Side-chain swaps in a minibinder against a Pseudomonas DUF1493 family protein

Target, the DUF1493 family protein: MKLASTLPDTPALRELMQLLHEEIGLPEHKTISLKTSINLDLGCNGSDAQHLMESLEERFGLELADYDAYRYFHPAGNDPHFKRNAKGRGNKVPLTIGMLYEAIRLGHWDTQALEA

Starting minibinder: SYKRDFREFLIQAREAKDFEEFYRVQKEIFKKLREQGLKFDDDEIYAQIFEIQRLFRSGDIEGAKKFVDEVLASQ

Modelled complex:
Amino acid sequence: MKLASTLPDTPALRELMQLLHEEIGLPEHKTISLKTSINLDLGCNGSDAQHLMESLEERFGLELADYDAYRYFHPAGNDPHFKRNAKGRGNKVPLTIGMLYEAIRLGHWDTQALEA
Amino acid sequence: SYKRDFREFLIQAREAKDFEEFYRVQKEIFKKLREQGLKFDDDEIYAQIFEIQRLFRSGDIEGAKKFVDEVLASQ
């Protein structure tokens, strides 16, 4: 994993990067920055995404009441209410490392603030 | 002041018997620090909290208590 030199060097970001490495793996030969999206650039999806968000909640004490998984990820493959829709599957909002870090700093998910 | 709240957190963390008990204590200190405007990037206290959490999460309860005692002694 190679980190952009502009990344903040803070305990929270170090812990976030460690969590990301543990849960989804970070590519050895890519530069990772706050603009890197975990869903679109790194391919996190399905049950991996669910486990990641549970781990974030646990490690950082995040309140996730405003978090909508369908906005960023496809659900795990056995959701009986999810219909396959080719257009809907391609319209996920990028979820960046920077957004995760800001949610950690806020202590809770605020979709409007994070996506502004 | 966050120093008093952090000291209270350390005392409570020392008494936690497992990760579940520690987790509740941790949520309270994070809430209190945020209410006082302390950002995660301001102070090594967050690095200390994350280390205590790691020790509890790994099941090293005695190591966590030892580390808490070291942090208390350094205050």

All structures and outcomes described here were predicted by a structural model, and none was measured experimentally.

Step 1. Y23K, in the binder's second helix, had a positive predicted effect. The tyrosine had rested against target E58, and the lysine kept that contact while adding a salt bridge to the same residue. Lysine probably suited the spot because its hydrocarbon stem can lie along a glutamate while its amine pairs with the carboxylate. The swap became part of the parent sequence, the running best on which each new step was made.

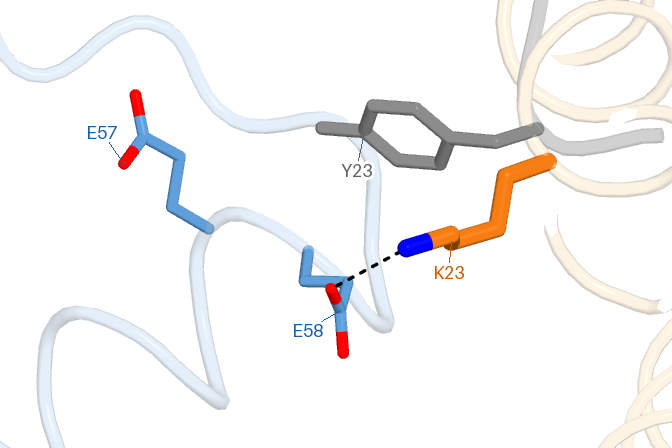
Y23K beside target E57 and E58, with the old side chain in gray, the new one in orange and target residues in blue. Dashes in these pictures mark polar contacts in a single prediction; the text goes by what most predictions agree on, which may be fewer bonds.

Step 2. R34W, farther along helix 2, was predicted to be deleterious. The arginine had hydrogen-bonded to the backbone of target F60, G61 and I104 and touched target G107. Tryptophan kept only the G107 contact. A salt bridge from binder K27 to target E63 and a contact from binder Y46 to target P11 appeared, but apparently did not make up for the lost hydrogen bonds. R34 stayed.

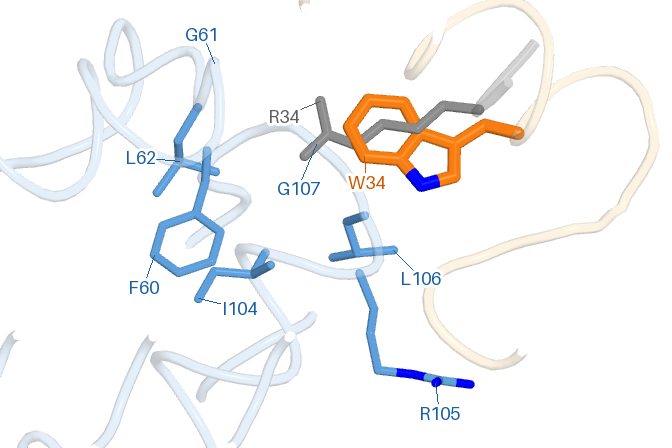
R34W with target F60 to L62 and I104 to G107.

Step 3. For K39G, in the loop between binder helices 2 and 3, the predicted effect was positive. The lysine had only grazed target R105, and glycine made no lasting contact with the target, while binder K27 gained a salt bridge to target E63. The lysine may have contributed little, and a more flexible loop may have let neighboring residues settle. G39 was carried forward with K23.

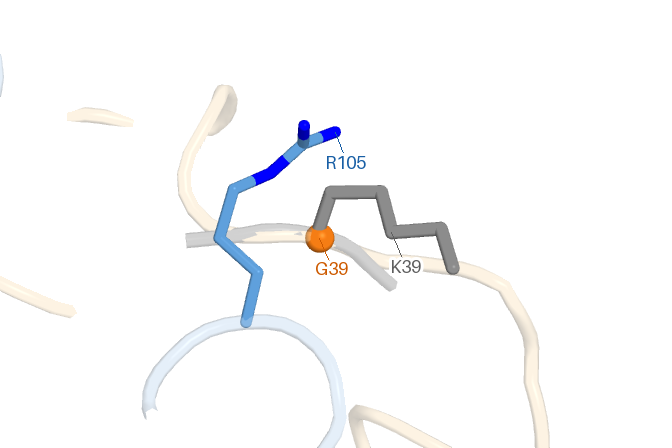
K39G next to target R105.

Step 4. F50N, in binder helix 3, was predicted to be strongly deleterious. The phenylalanine ring had sat against target P11, A12, E15 and F60, spanning two helical segments. With asparagine, the model could not place the binder reliably. A small polar amide is presumably a poor substitute for a ring covering a largely nonpolar patch. The swap was dropped.

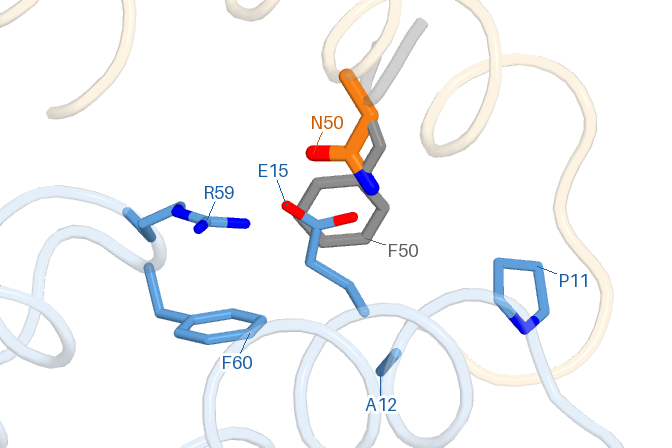
F50N with target P11, A12, E15, R59 and F60.

Step 5. The swap R57W, toward the end of helix 3, had a large negative predicted effect. Arginine had formed a salt bridge with target E15 and lain against target R59 despite their shared charge. Tryptophan found no stable contact, although binder R54 picked up a bridge to E15. Since that charge pair was replaced, the lost packing against R59 may have been the greater cost. The parent sequence kept R57.

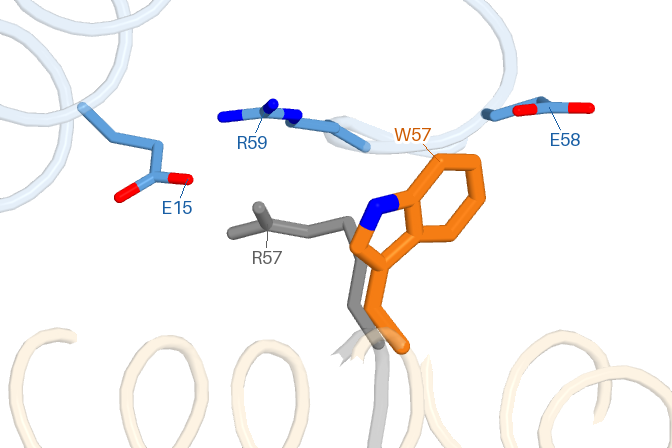
R57W near target E15, E58 and R59.

Step 6. F50Y+R57K, two conservative swaps in helix 3, were together predicted to be strongly deleterious. Tyrosine touched the same target residues as phenylalanine: P11, A12, E15 and F60. Lysine bridged to target E58 instead of E15, and it stayed near the positive charge of target R59 without packing against it. Either an awkwardly placed hydroxyl or the loss of arginine's flat guanidinium group could have been responsible, and this step could not separate them. Neither swap was kept.

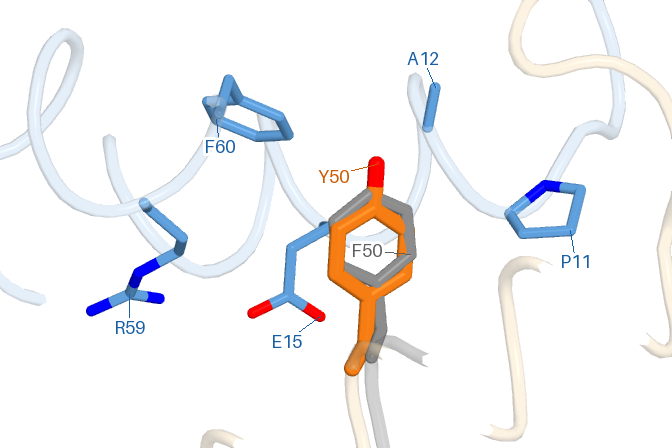
The F50Y swap with target P11, A12, E15, R59 and F60.

Step 7. With F50V, the predicted effect was strongly negative. Valine retained the contact with target E15 but lost target P11, A12 and F60, while binder Y46 came to rest on A12. Being hydrophobic was apparently not enough, as the short, branched side chain could not span the patch. F50 remained.

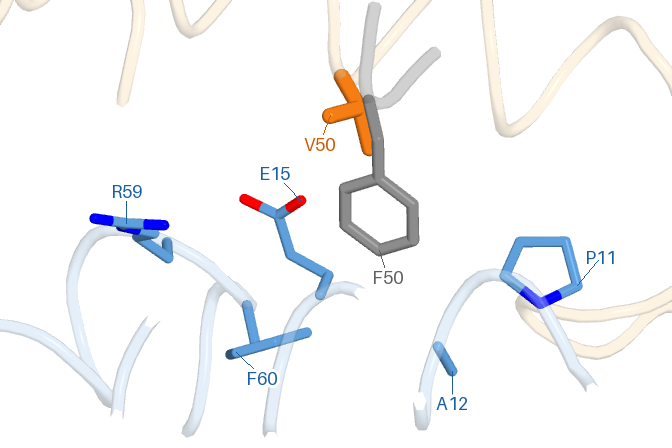
F50V among target P11, A12, E15, R59 and F60.

Step 8. F30N+G39R, in helix 2 and the following loop, had a large positive predicted effect. Binder F30 had leaned on target F60, whereas N30 hydrogen-bonded to the backbone of target F60 and G61 and touched target G107. Where G39 had made no steady contact, R39 formed a salt bridge with target E102 and lay against the like-charged target R105. The binder also shifted: its Q26 met target G61, its K27 traded a bridge to target E63 for packing and a bridge to target E57, and its R34 lost hydrogen bonds to target F60 and I104. A small amide plausibly suited the exposed backbone, and arginine the nearby glutamate, but neither swap could be credited alone. Both entered the parent sequence.

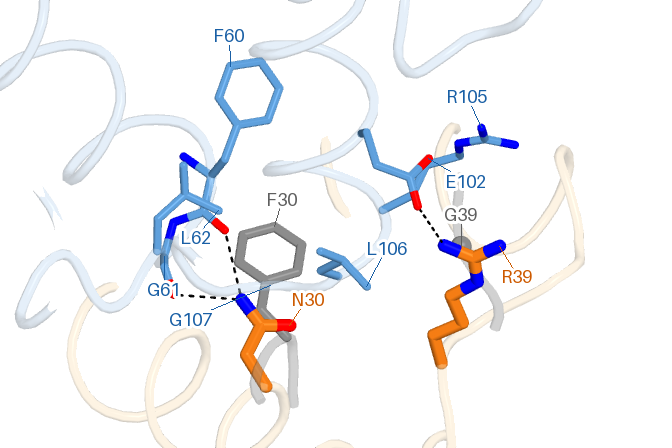
F30N+G39R, with the old binder laid onto the new pose, near target F60, G61, E102, R105 and G107.

Step 9. R57E, a charge reversal in helix 3, was predicted to be strongly deleterious. Arginine had still been packed against target R59, and although glutamate might have been expected to pair with that residue, it made no persistent target contact. Binder F19 also came off target E58, and binder Q26 and Q53 lost hydrogen bonds to the backbone of target R59 and E58, respectively. A new bridge from binder R34 to target E63 did not compensate. Arginine's reach and packing seemed to outweigh any repulsion, and R57 was retained.

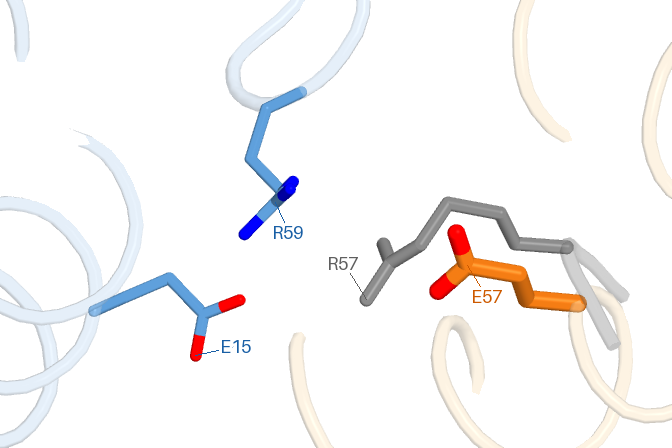
R57E with target E15 and R59.

Step 10. The predicted effect of Q26M, in helix 2, was negative. Glutamine had hydrogen-bonded to the backbone of target R59 and touched target G61, while methionine lay on target F60 instead. Binder K27 gained a hydrogen bond to the backbone of target L62, and binder Q53 lost its bond to target E58. Methionine is similar in size but has no amide, which suggested that the polar tip mattered. It was not adopted.

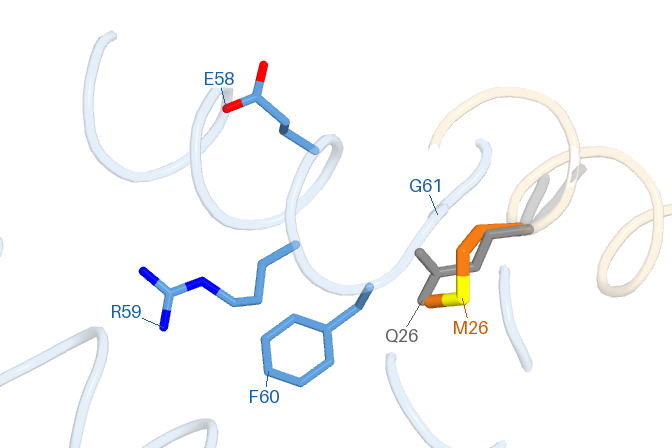
Q26M beside target E58, R59, F60 and G61.

Step 11. K23H+Q53R, in helices 2 and 3, had a strongly negative predicted effect. Histidine still touched target E58 but exchanged lysine's salt bridge for hydrogen bonds to the backbone of target E57 and E58. R53 kept glutamine's contacts with target R59 and replaced its backbone bond to E58 with a salt bridge. Elsewhere, binder R39 reached target L106, and binder D41 and Y46 engaged target R105, while binder R57 left R59. Added positive charge beside R59 may have displaced R57, but the contacts did not clearly explain so large a loss or assign it to either swap. Both were discarded.

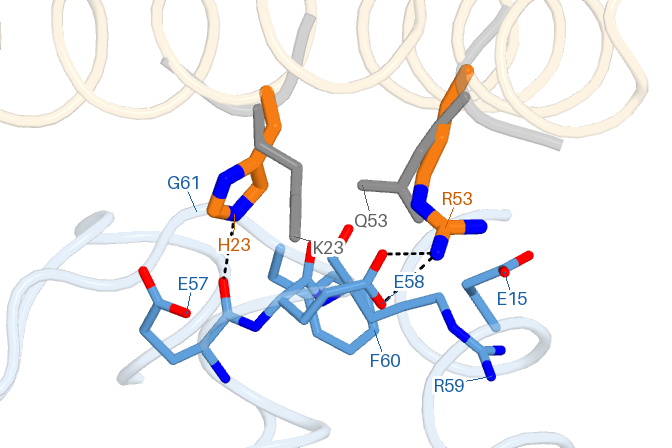
K23H+Q53R with target E15 and E57 to G61.

Step 12. K23Y, which restored the starting residue, was predicted to be strongly deleterious. Lysine had both packed against target E58 and paired with its charge, and with tyrosine no dependable binding arrangement emerged. This agreed with step 1 and suggested that the charge pair remained important after the binder had shifted. The parent sequence kept K23.

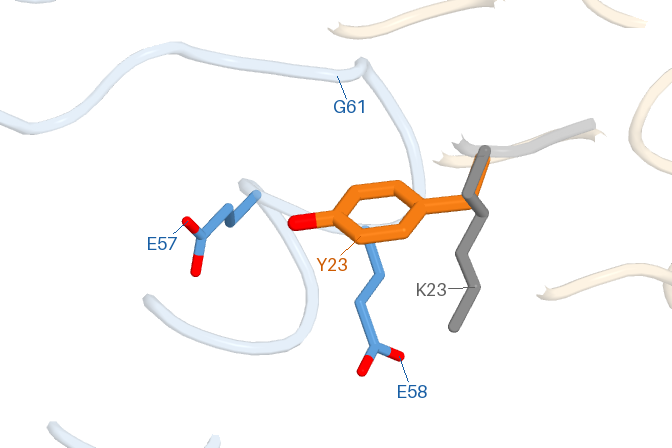
K23Y near target E57, E58 and G61.

Step 13. F50I gave a large negative predicted effect. Isoleucine held on to target P11 and E15 but lost target A12 and F60, and a new salt bridge from binder R57 to E15 did not rescue it. Like valine, it probably lacked the length and flat face needed to reach F60. The swap was set aside.

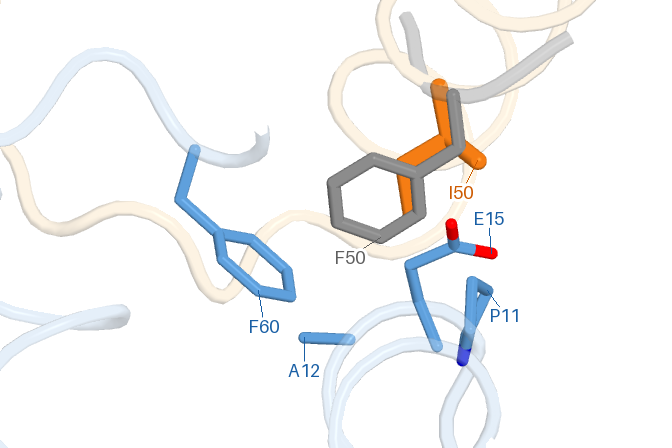
F50I with target P11, A12, E15 and F60.

Step 14. For Q26R, in helix 2, the predicted effect was strongly negative. Like methionine, arginine settled on target F60 and gave up both the backbone bond to target R59 and the contact with target G61. Binder Q53 lost its bond to target E58 and binder R57 its packing on R59, although binder R34 gained a bridge to target E63. Arginine can donate hydrogen bonds, so glutamine's length and neutrality probably counted too. Q26 stayed.

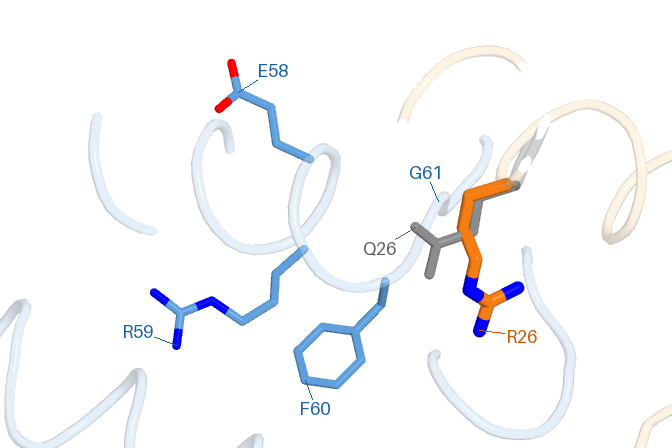
Q26R alongside target E58 to G61.

Step 15. F50R was predicted to be highly deleterious. The ring's contacts with target P11, A12, E15 and F60 gave way to a complex too uncertain to interpret. Arginine could in principle pair with E15, but placing a charge over the rest of this patch was likely costly. The parent sequence was unchanged.

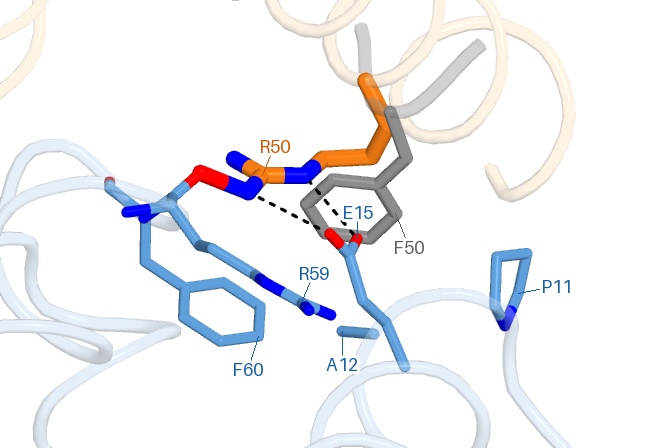
F50R with target P11, A12, E15, R59 and F60.

Step 16. With F50W, the predicted effect was large and negative. The model found no convincing placement for the binder, leaving no new contacts to compare with those of phenylalanine. The larger indole may not have fitted between target P11, A12, E15 and F60, which would mean that size mattered as well as aromatic character. F50 was kept.

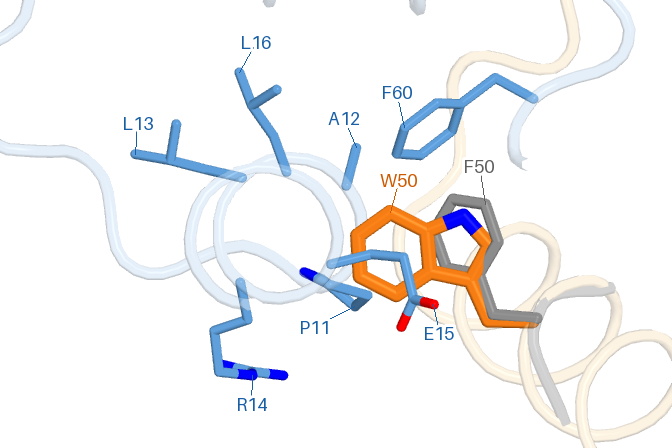
F50W, with the variant laid onto the earlier design's pose, beside target P11 to L16 and F60.

Step 17. R34P, in helix 2, was predicted to be strongly deleterious. In the parent sequence, arginine now rested on target H108, whereas proline touched target L106. Binder F40 gained contacts with target A12, I104 and R105, but binder R39 lost its bridge to target E102 and binder Y46 left A12. Proline lacks the backbone NH used in helical hydrogen bonding, so it may have distorted the helix and the adjoining loop. It was rejected.

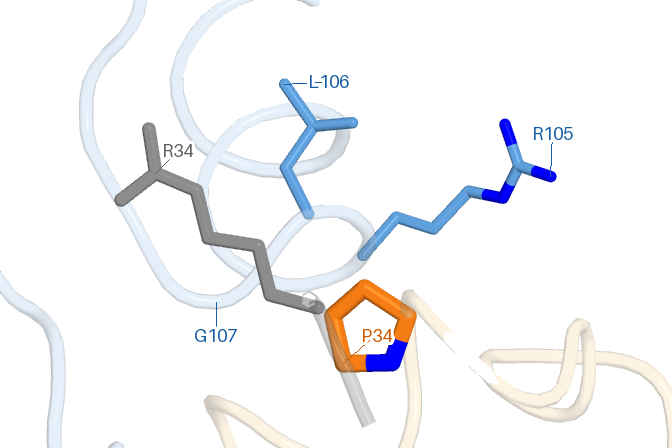
R34P, with the old binder laid onto the new pose, near target R105, L106 and G107.

Step 18. The swap R34V had a negative predicted effect. Valine kept arginine's contact with target H108 and added target G107, while binder K27 lost its packing against target E57. These small changes did not clearly explain the result, though valine's modest helix-forming tendency might have contributed. R34 remained.

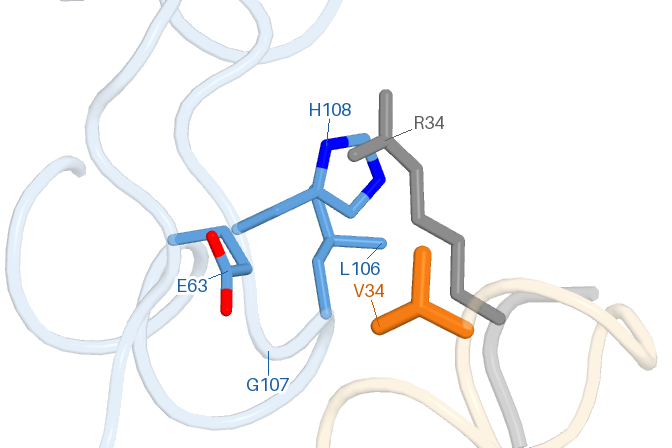
R34V with target E63, L106, G107 and H108.

The best design was the parent sequence established in step 8, which differed from the start by Y23K+F30N+K39R, with position 39 having passed through glycine. The combined predicted effect was strongly positive, and the interface was modelled with confidence.

Final minibinder: SYKRDFREFLIQAREAKDFEEFKRVQKEINKKLREQGLRFDDDEIYAQIFEIQRLFRSGDIEGAKKFVDEVLASQ

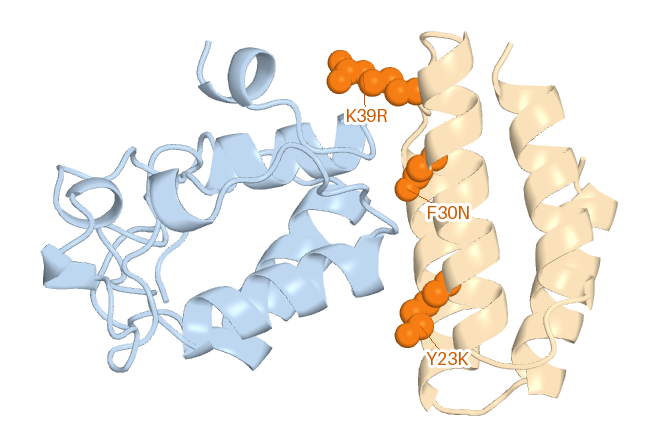
The whole final complex, with the target in pale blue, the binder in pale orange and the side chains changed by Y23K+F30N+K39R as orange spheres.

For this target, the predictions favored a phenylalanine at binder position 50, covering target P11, A12, E15 and F60, with binder D43, Y46 and A47 lining the neighboring stretch from target T10 to A12. Smaller, polar, charged and larger replacements for F50 were all strongly disfavored. Tyrosine was tested only alongside another swap, so its own effect stayed uncertain.

Along target E57 to G61, the predictions favored positive charges for the glutamates and neutral amides for the backbone. Binder K23 and K27 paired with target E58 and E57, while binder Q26, N30 and Q53 supplied the backbone hydrogen bonds. Single swaps supported K23 and Q26, whereas N30 was supported only together with R39. Binder arginines completed the interface: R34 against target H108, R39 with target E102 and R105, R54 with target E15, and R57 against target R59.

The predictions argued against replacing F50, giving up the lysine at 23 or the glutamine at 26, and putting tryptophan, valine or proline at 34. They also disfavored tryptophan or glutamate at 57, where an arginine packed beside another arginine was predicted to serve better than either swap that removed the like charge.